Substitutions in a nanobody designed against a Novosphingobium monooxygenase

The target is an antibiotic biosynthesis monooxygenase from Novosphingobium.

Target sequence: MTFAKQYVLTAAEDKVTDLKLALLALAIRVRSIPGASGVEVLQDRDDPANFLFIEHWDSAEAHQSGGKLLGKEAFAPIMGAIGAPPKAYSLDSLMD

Starting nanobody, numbered sequentially along the chain: EVQLVESGGGLVQAGGSLRLSCVASGIFRDDNFEAWYRQPPGNERDWVATILFRFPIYADSVKGRFTVSRDNAKNTLYLQMNSLEPEDTATYYCWDNGKRIWGQGTLVTVSS

Predicted starting complex, target first:
């Protein structure tokens, strides 16, 4: 059973474009990590400040190991663009 | 079973400092985060500070005055509160995102 990590993020005031660009850049970095099988970056059509960032991993262990490869610089643009902590979900992927 | 216990609240004069602690009975995980929230009397809970991906972030109202930190050996999240003002009066809560649990809260009263 594969693993997914989902984040729901809300851009701070006047930071929608900044957050969008930050998430797209992070997605490129995550896709290059061994054991990462995909990344989705989604924006809410009815609330453009609201985003989903969904990582797909071969296993929960692959996610835990892969996360250690990212330094503070990978996350700093996101931290500058959000007004509160994201909602984070650790999920089993039910479709193989 | 994981529980969160806050401590360190009390009465302090404006301009003073307090350090809050949140002790977890379980281990803090790298793929999770813990946060400080506060609830002023008669108001909703507001986010205060979080360590996210090893990166501290703060609400604008507390930037430069509050510092969040974590001691993984003690399973403890700290909030150092300096230059306290009467509007900082609230019950302060620790939150764990992964388990979606709150601590019991610790009351901070800042007198003028």

All structures and outcomes here are computed predictions, and none rests on measurement.

The first round changes the binder's leucine 52 to methionine in CDR2 and asparagine 97 to aspartate in CDR3. Leu52 rests on target Met79 and Pro86, while Asn97 hydrogen-bonds to the target backbone at Ala88. The pair makes for a better predicted binder and becomes the template, the design on which later rounds build. Asp97 keeps the hydrogen bond, and Met52 additionally reaches target Ile82. Nearby contacts rearrange, with binder Phe33 gaining target Tyr7 and Lys87 and binder Asp31 forming a salt bridge with target Lys5. Flexible methionine may suit this nonpolar patch, but neither substitution can be credited alone.

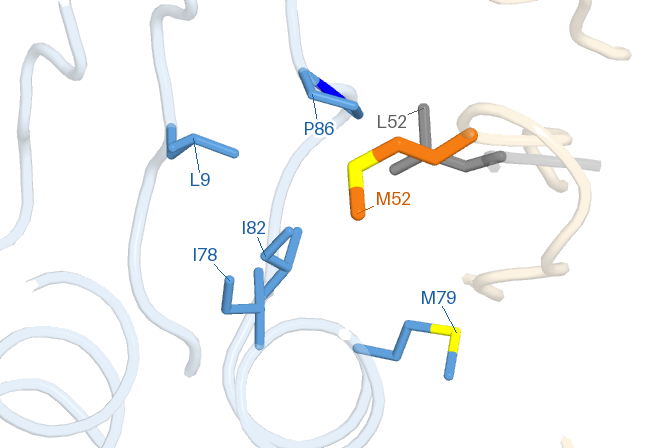
Leucine 52 to methionine beside target Met79, Ile82 and Pro86, with the old side chain gray, the new one orange and target residues blue. Each close-up shows one of several predicted models, with close polar atoms joined by dashes; only those that persist from model to model count as bonds in the text.

Round 2 changes arginine 29 to glycine in CDR1 and phenylalanine 55 to proline in CDR2. Arg29 only grazes target Gln64, whereas Phe55 lies against target Lys72, Phe75 and Met79. Predicted binding is much lower, and the template stays. The variant cannot be placed reliably on the target. Proline removes a broad ring and restricts the backbone, while glycine loosens it, so either could disturb its loop.

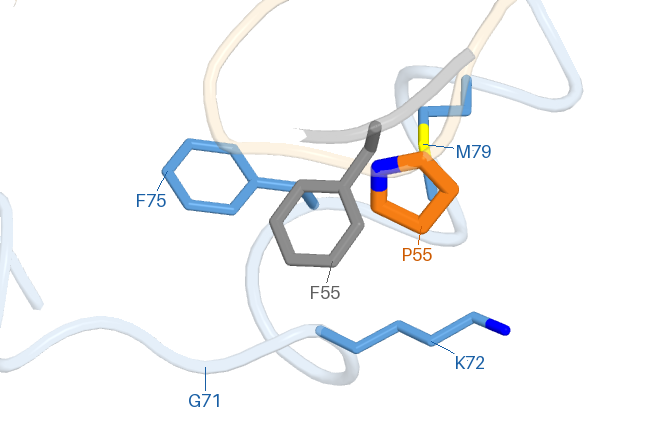
Phenylalanine 55 to proline, overlaid on the template's pose near target Lys72, Phe75 and Met79.

Round 3 changes aspartate 30 to glutamine, at a CDR1 position without lasting target contact, and the same phenylalanine 55 to leucine. Computed affinity turns out lower, and both are dropped. Gln30 also stays clear of the target. Leu55 keeps target Phe75 and Met79 but trades Lys72 for Ala76, and binder Asp31 and Arg54 lose their polar bonds across the interface. Leucine may cover this helix less well than a ring, although Gln30 could contribute.

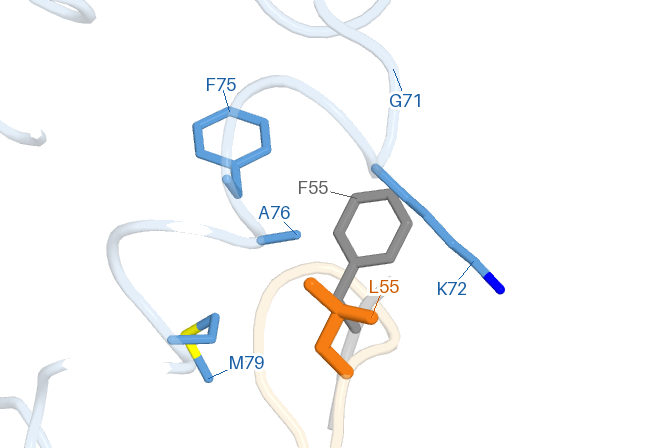
Phenylalanine 55 to leucine near target Lys72, Phe75, Ala76 and Met79.

Round 4 changes arginine 54 to aspartate in CDR2, where the arginine hydrogen-bonds to the backbone of target Leu70. This makes for a much better modelled binder and is carried forward. Asp54 forms a salt bridge with target Lys72, so the gain probably comes from replacing a positive charge near that lysine with a negative one. Binder Phe33 also reaches target Met79 and binder Met52 shifts from target Pro86 to Phe75, while binder Asp31 releases target Lys5.

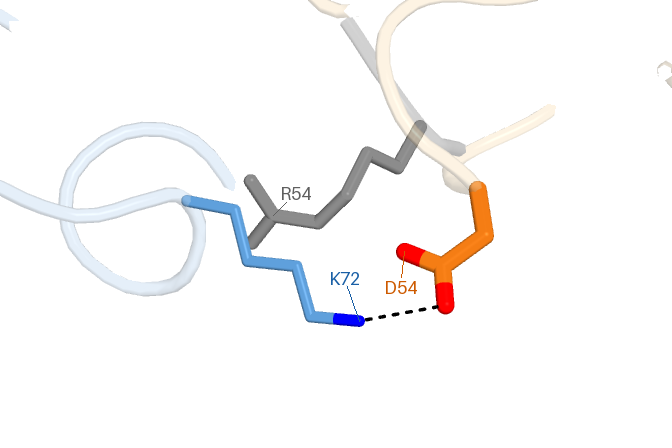
Arginine 54 to aspartate beside target Lys72, with the earlier binder overlaid on the new pose.

Round 5 changes phenylalanine 33 to tyrosine in CDR1 and threonine 50 to lysine in CDR2. Phe33 sits among target Tyr7, Met79, Pro86, Lys87 and Ala88, and Thr50 touches the same Pro86. Expected binding falls steeply, and the template is kept. No dependable pose emerges. An added hydroxyl and a long charged chain may each be difficult to bury on this largely nonpolar surface.

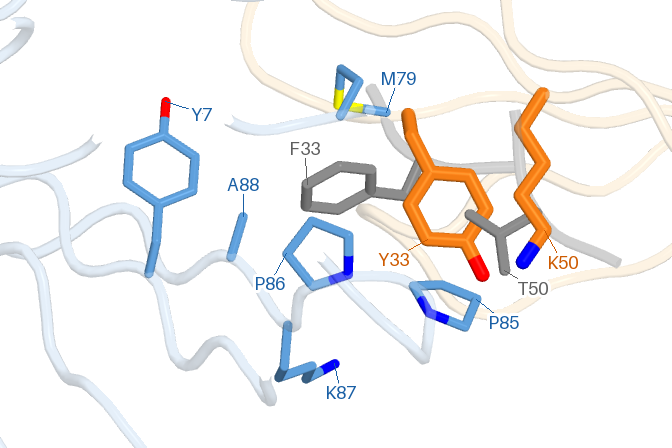
Phenylalanine 33 to tyrosine and threonine 50 to lysine near target Tyr7, Met79 and Pro86.

Round 6 changes phenylalanine 53 to tyrosine, at a CDR2 position lying against target Lys72 and Phe75. Predicted affinity turns out about unchanged, and the substitution is not adopted. Tyr53 touches the same residues, suggesting that the ring does the work and the hydroxyl is merely tolerated.

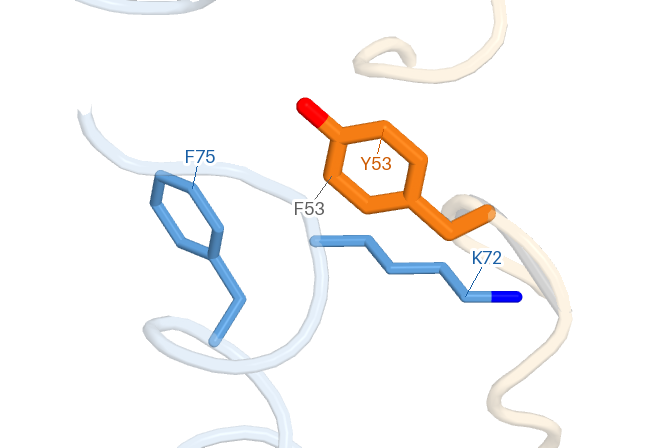
Phenylalanine 53 to tyrosine beside target Lys72 and Phe75.

Round 7 changes arginine 100 to tyrosine in CDR3. Arg100 hydrogen-bonds to the backbone of target Ala88 and leans on target Tyr89. The result is a much worse predicted binder, which is set aside. Tyr100 retains both interactions, and only the contact of binder Phe33 with target Lys87 disappears. The contacts do not explain so large a drop, though the lost charge or flexibility may matter.

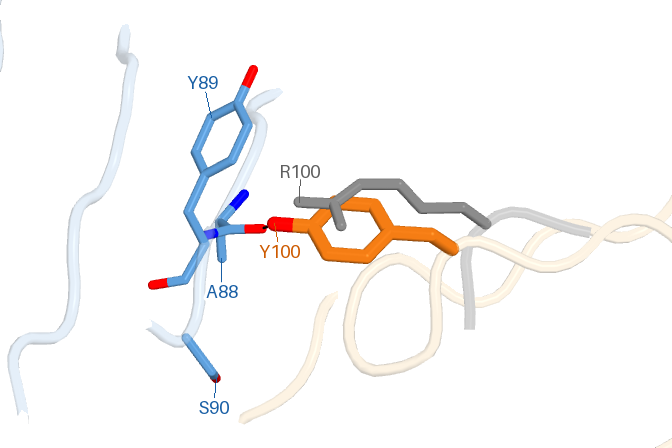
Arginine 100 to tyrosine near target Ala88, Tyr89 and Ser90.

Round 8 changes phenylalanine 33 to methionine, in the site between target Tyr7, Met79 and Pro86 to Ala88. Modelled binding is far lower, so Phe33 remains. Met33 touches only target Pro86, binder Thr50 loses that proline, and binder Asp97 loses its hydrogen bond to target Ala88. Nonpolar character alone seems insufficient, perhaps because this side chain's shape helps seat its neighbours.

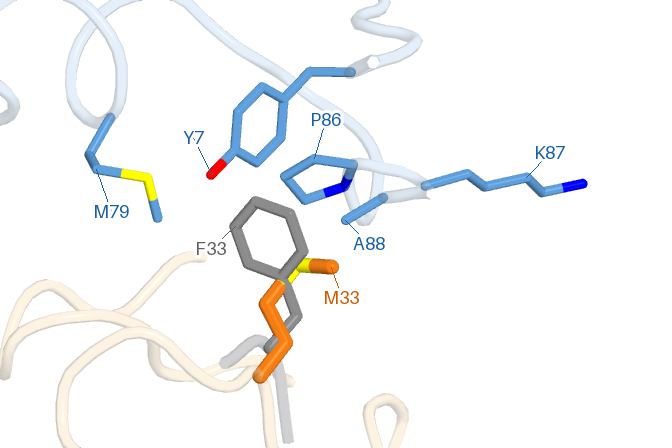
Phenylalanine 33 to methionine near target Tyr7, Met79, Pro86 and Ala88.

Round 9 changes isoleucine 57 to proline in CDR2 and, again, arginine 100 to tyrosine. Ile57 contacts target Met79 and Ile82, and Arg100 engages target Ala88 and Tyr89. Computed affinity turns out far lower, and neither is kept. The bound arrangement is now uncertain. Proline may distort the end of CDR2, but Tyr100 is already costly alone, leaving the proline's share unknown.

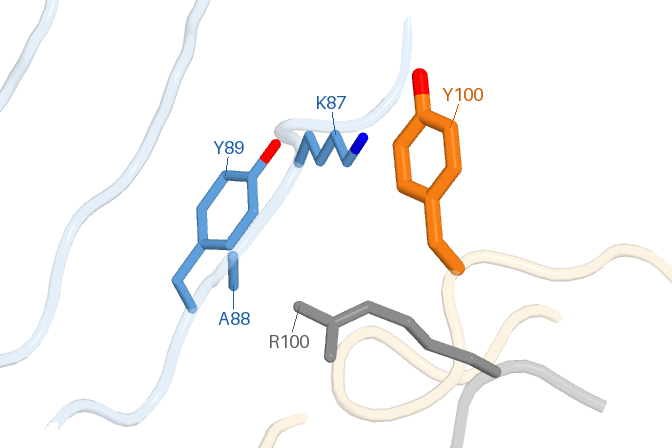
Arginine 100 to tyrosine near target Lys87, Ala88 and Tyr89.

Round 10 changes phenylalanine 33 to tryptophan and phenylalanine 55 to aspartate. Phe33 occupies its site beside target Tyr7, and Phe55 now spans target Lys72, Glu73, Ala76 and Met79. Together they make for a much poorer modelled binder, and the template stands. Trp33 touches only target Pro85 and Pro86, and Asp55 only target Met79. The binder's Asp54 salt bridge and Asp97 hydrogen bond both vanish. Tryptophan may be too bulky, and aspartate offers the helix little nonpolar surface.

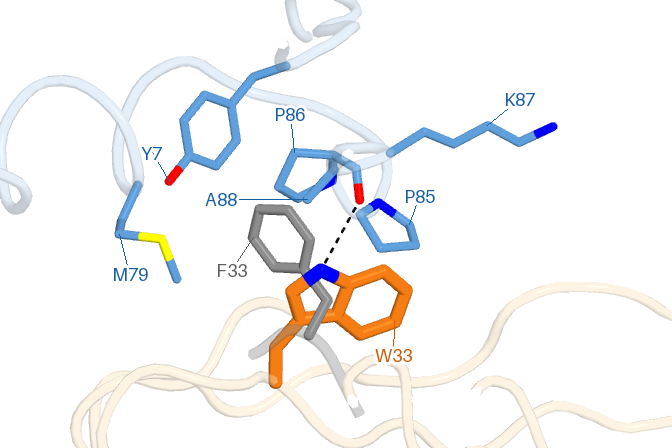
Phenylalanine 33 to tryptophan near target Tyr7, Met79, Pro85 and Pro86.

Round 11 changes threonine 50 to aspartate, next to target Pro86. Predicted binding is sharply lower, so threonine is retained. Asp50 still touches the proline, but binder Arg100 loses its hydrogen bond to target Ala88. A likely cost is stripping water from a carboxylate where the target offers no compensating charge.

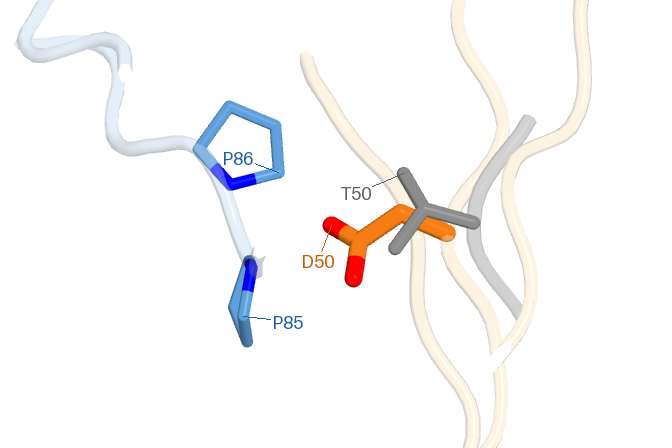
Threonine 50 to aspartate beside target Pro85 and Pro86.

Round 12 changes phenylalanine 33 to isoleucine and arginine 100 to lysine, at the adjoining sites around target Pro86 and Tyr89. Expected affinity turns out roughly level, and the template is unchanged. Lys100 reproduces the arginine's contacts. Ile33, like Met33, touches only target Pro86, yet here the binder's Asp97 hydrogen bond survives. Branched isoleucine may support its neighbours better, or a gain from lysine may mask a loss.

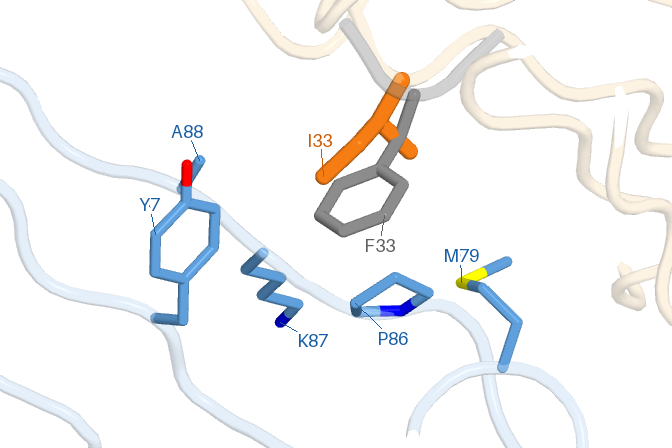
Phenylalanine 33 to isoleucine near target Tyr7, Met79, Pro86 and Ala88.

Round 13 changes aspartate 54 to glutamate, at the salt bridge with target Lys72. This makes for an essentially unchanged predicted binder, and Asp54 stays. Glu54 preserves the bridge and lies along the lysine, but also approaches the negative charge of target Glu73. The added contact and the repulsion may cancel.

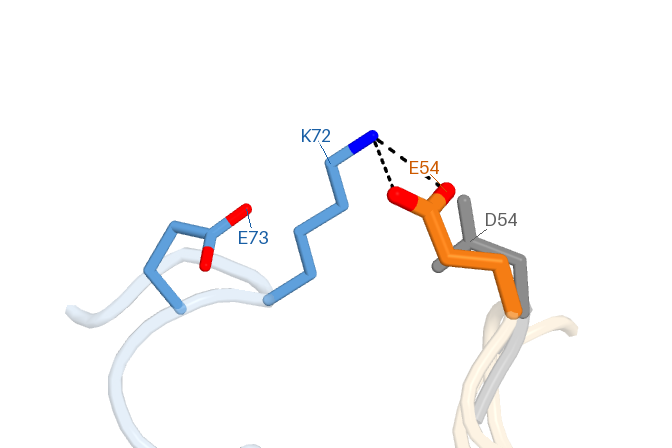
Aspartate 54 to glutamate near target Lys72 and Glu73.

Round 14 changes phenylalanine 33 to glutamine, replacing the ring that reaches from target Tyr7 to Met79. Computed binding is much lower, and the variant is discarded. Gln33 touches target Pro86 and hydrogen-bonds to its backbone, but binder Thr50 and Met52 lose contacts and Asp97 again loses its hydrogen bond. The new polar bond apparently cannot repay the disrupted packing.

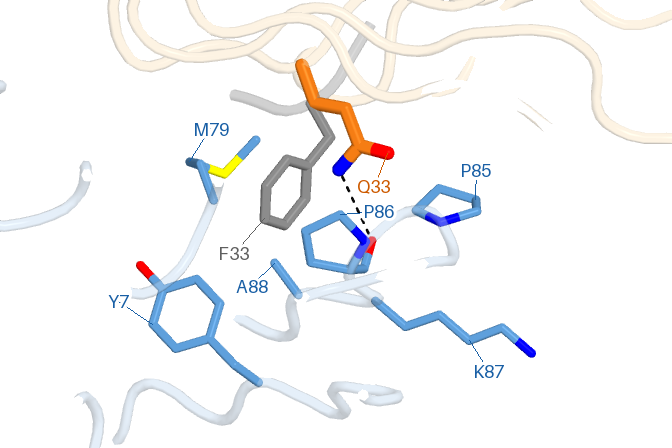
Phenylalanine 33 to glutamine near target Tyr7, Met79 and Pro86.

Round 15 changes phenylalanine 33 to glutamate and aspartate 54 to asparagine, altering both that ring and the partner of target Lys72. Modelled affinity turns out far lower, and the template holds. The binder shifts, with Glu33 forming a salt bridge to target Lys5 and a hydrogen bond to target Tyr7. Neutral Asn54 has no stable partner, and binder Met52 leaves target Phe75 and Met79. The new polar contacts seem a poor exchange for the hold on the helix.

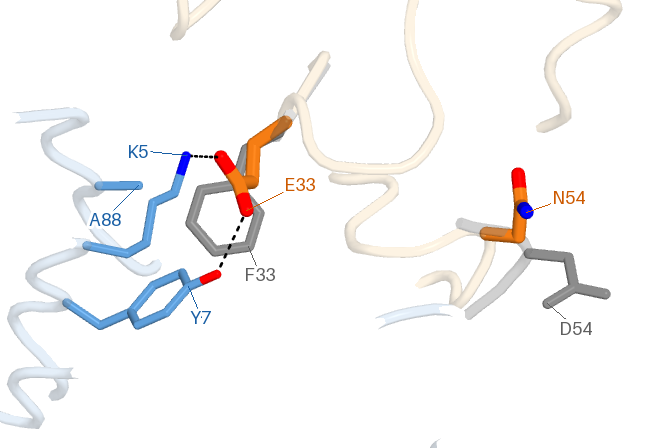
Phenylalanine 33 to glutamate and aspartate 54 to asparagine, with target Lys5, Tyr7 and Ala88 drawn and the earlier binder overlaid on the new pose.

Round 16 changes isoleucine 57 to valine and arginine 100 to lysine. Ile57 rests on target Met79 and Ile82, and Arg100 on target Ala88 and Tyr89. The pair makes for a better predicted binder and becomes the template. Val57 keeps only target Ile82, while Lys100 maintains the arginine's hydrogen bond and packing. No added contact explains the gain, which cannot be assigned to either substitution.

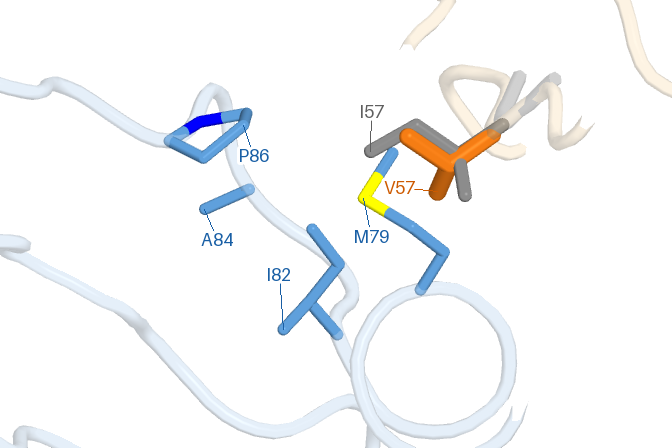
Isoleucine 57 to valine near target Met79, Ile82, Ala84 and Pro86.

Round 17 changes threonine 50 to leucine, beside target Pro86, and lysine 100 to isoleucine, beside target Ala88 and Tyr89. Expected binding is far lower, and both are dropped. The pose moves, Leu50 meets target Pro85 instead, and Ile100 disengages. Binder Phe33 loses target Tyr7, Met79 and Lys87. Leucine may crowd the interface, and isoleucine lacks the reach and charge of lysine.

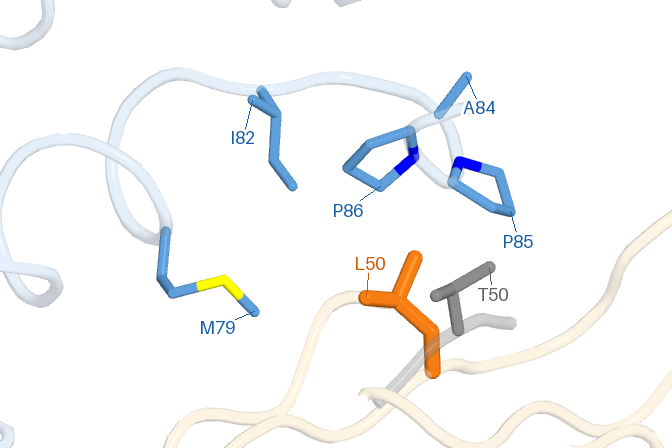
Threonine 50 to leucine near target Met79, Pro85 and Pro86.

Round 18 changes phenylalanine 33 to histidine, in the site beside target Tyr7, and valine 57 to leucine, against target Ile82. Predicted affinity turns out much lower, leaving the template in place. His33 touches only target Pro85 and Pro86, hydrogen-bonding to the latter's backbone, and Leu57 extends to target Gly83 and Ala84. Binder Asp30 gains a salt bridge with target Lys72, but binder Trp47, Thr50 and Met52 each lose a contact. The polar ring may fit poorly, as glutamine does, though leucine's part is unresolved.

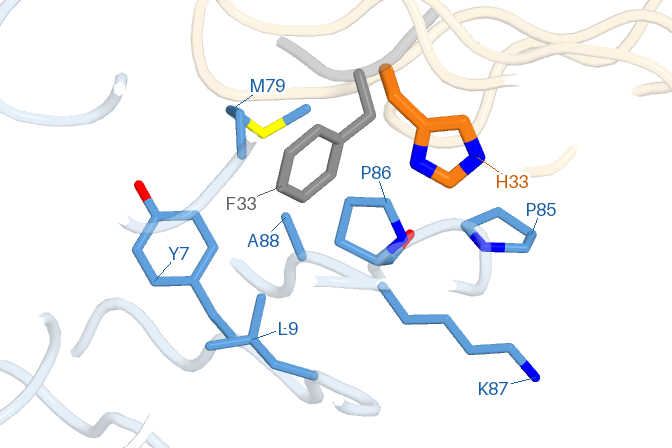
Phenylalanine 33 to histidine near target Tyr7, Met79, Pro85 and Pro86.

The best design is that of round 16, carrying Met52, Asp54, Val57, Asp97 and Lys100. Its interface is modelled with confidence, and it is predicted to bind far better than the starting nanobody.

Final sequence: EVQLVESGGGLVQAGGSLRLSCVASGIFRDDNFEAWYRQPPGNERDWVATIMFDFPVYADSVKGRFTVSRDNAKNTLYLQMNSLEPEDTATYYCWDDGKKIWGQGTLVTVSS

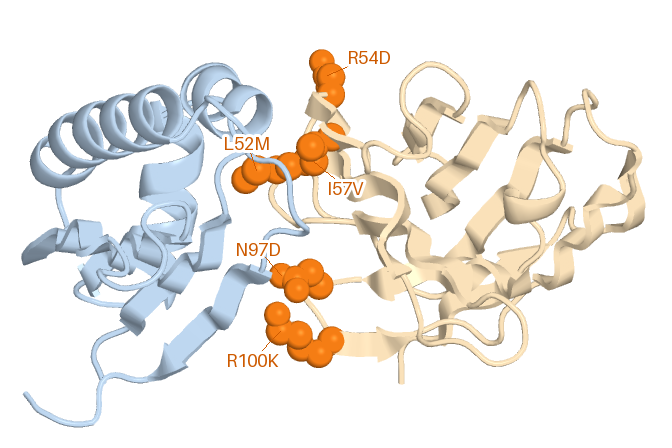
The final complex, with the target pale blue, the binder pale orange and side chains that differ from the start as orange spheres.

Against this target, the predictions favor a nonpolar centre flanked by polar anchors. Binder Phe33 fills the site between target Tyr7, Met79 and Pro86 to Ala88, with small, uncharged Thr50 alongside. Binder Met52, an aromatic ring at 53 and Phe55 cover the helical face from target Lys72 to Met79, while Val57 and framework Trp47 meet the target loop from Ile82 to Pro85. An acidic side chain at binder position 54, facing target Lys72, gives the clearest single predicted gain. At the other edge, binder Asp97 and a long basic residue at 100 hold the backbone of target Ala88.

The predictions disfavor methionine or glutamine at binder position 33, aspartate at 50, arginine at 54 and tyrosine at 100. Evidence from paired substitutions also cautions against other polar or larger residues at 33, long side chains at 50, loss of the ring at 55 and proline in CDR2. New polar bonds bring no predicted benefit in variants that give up the central packing.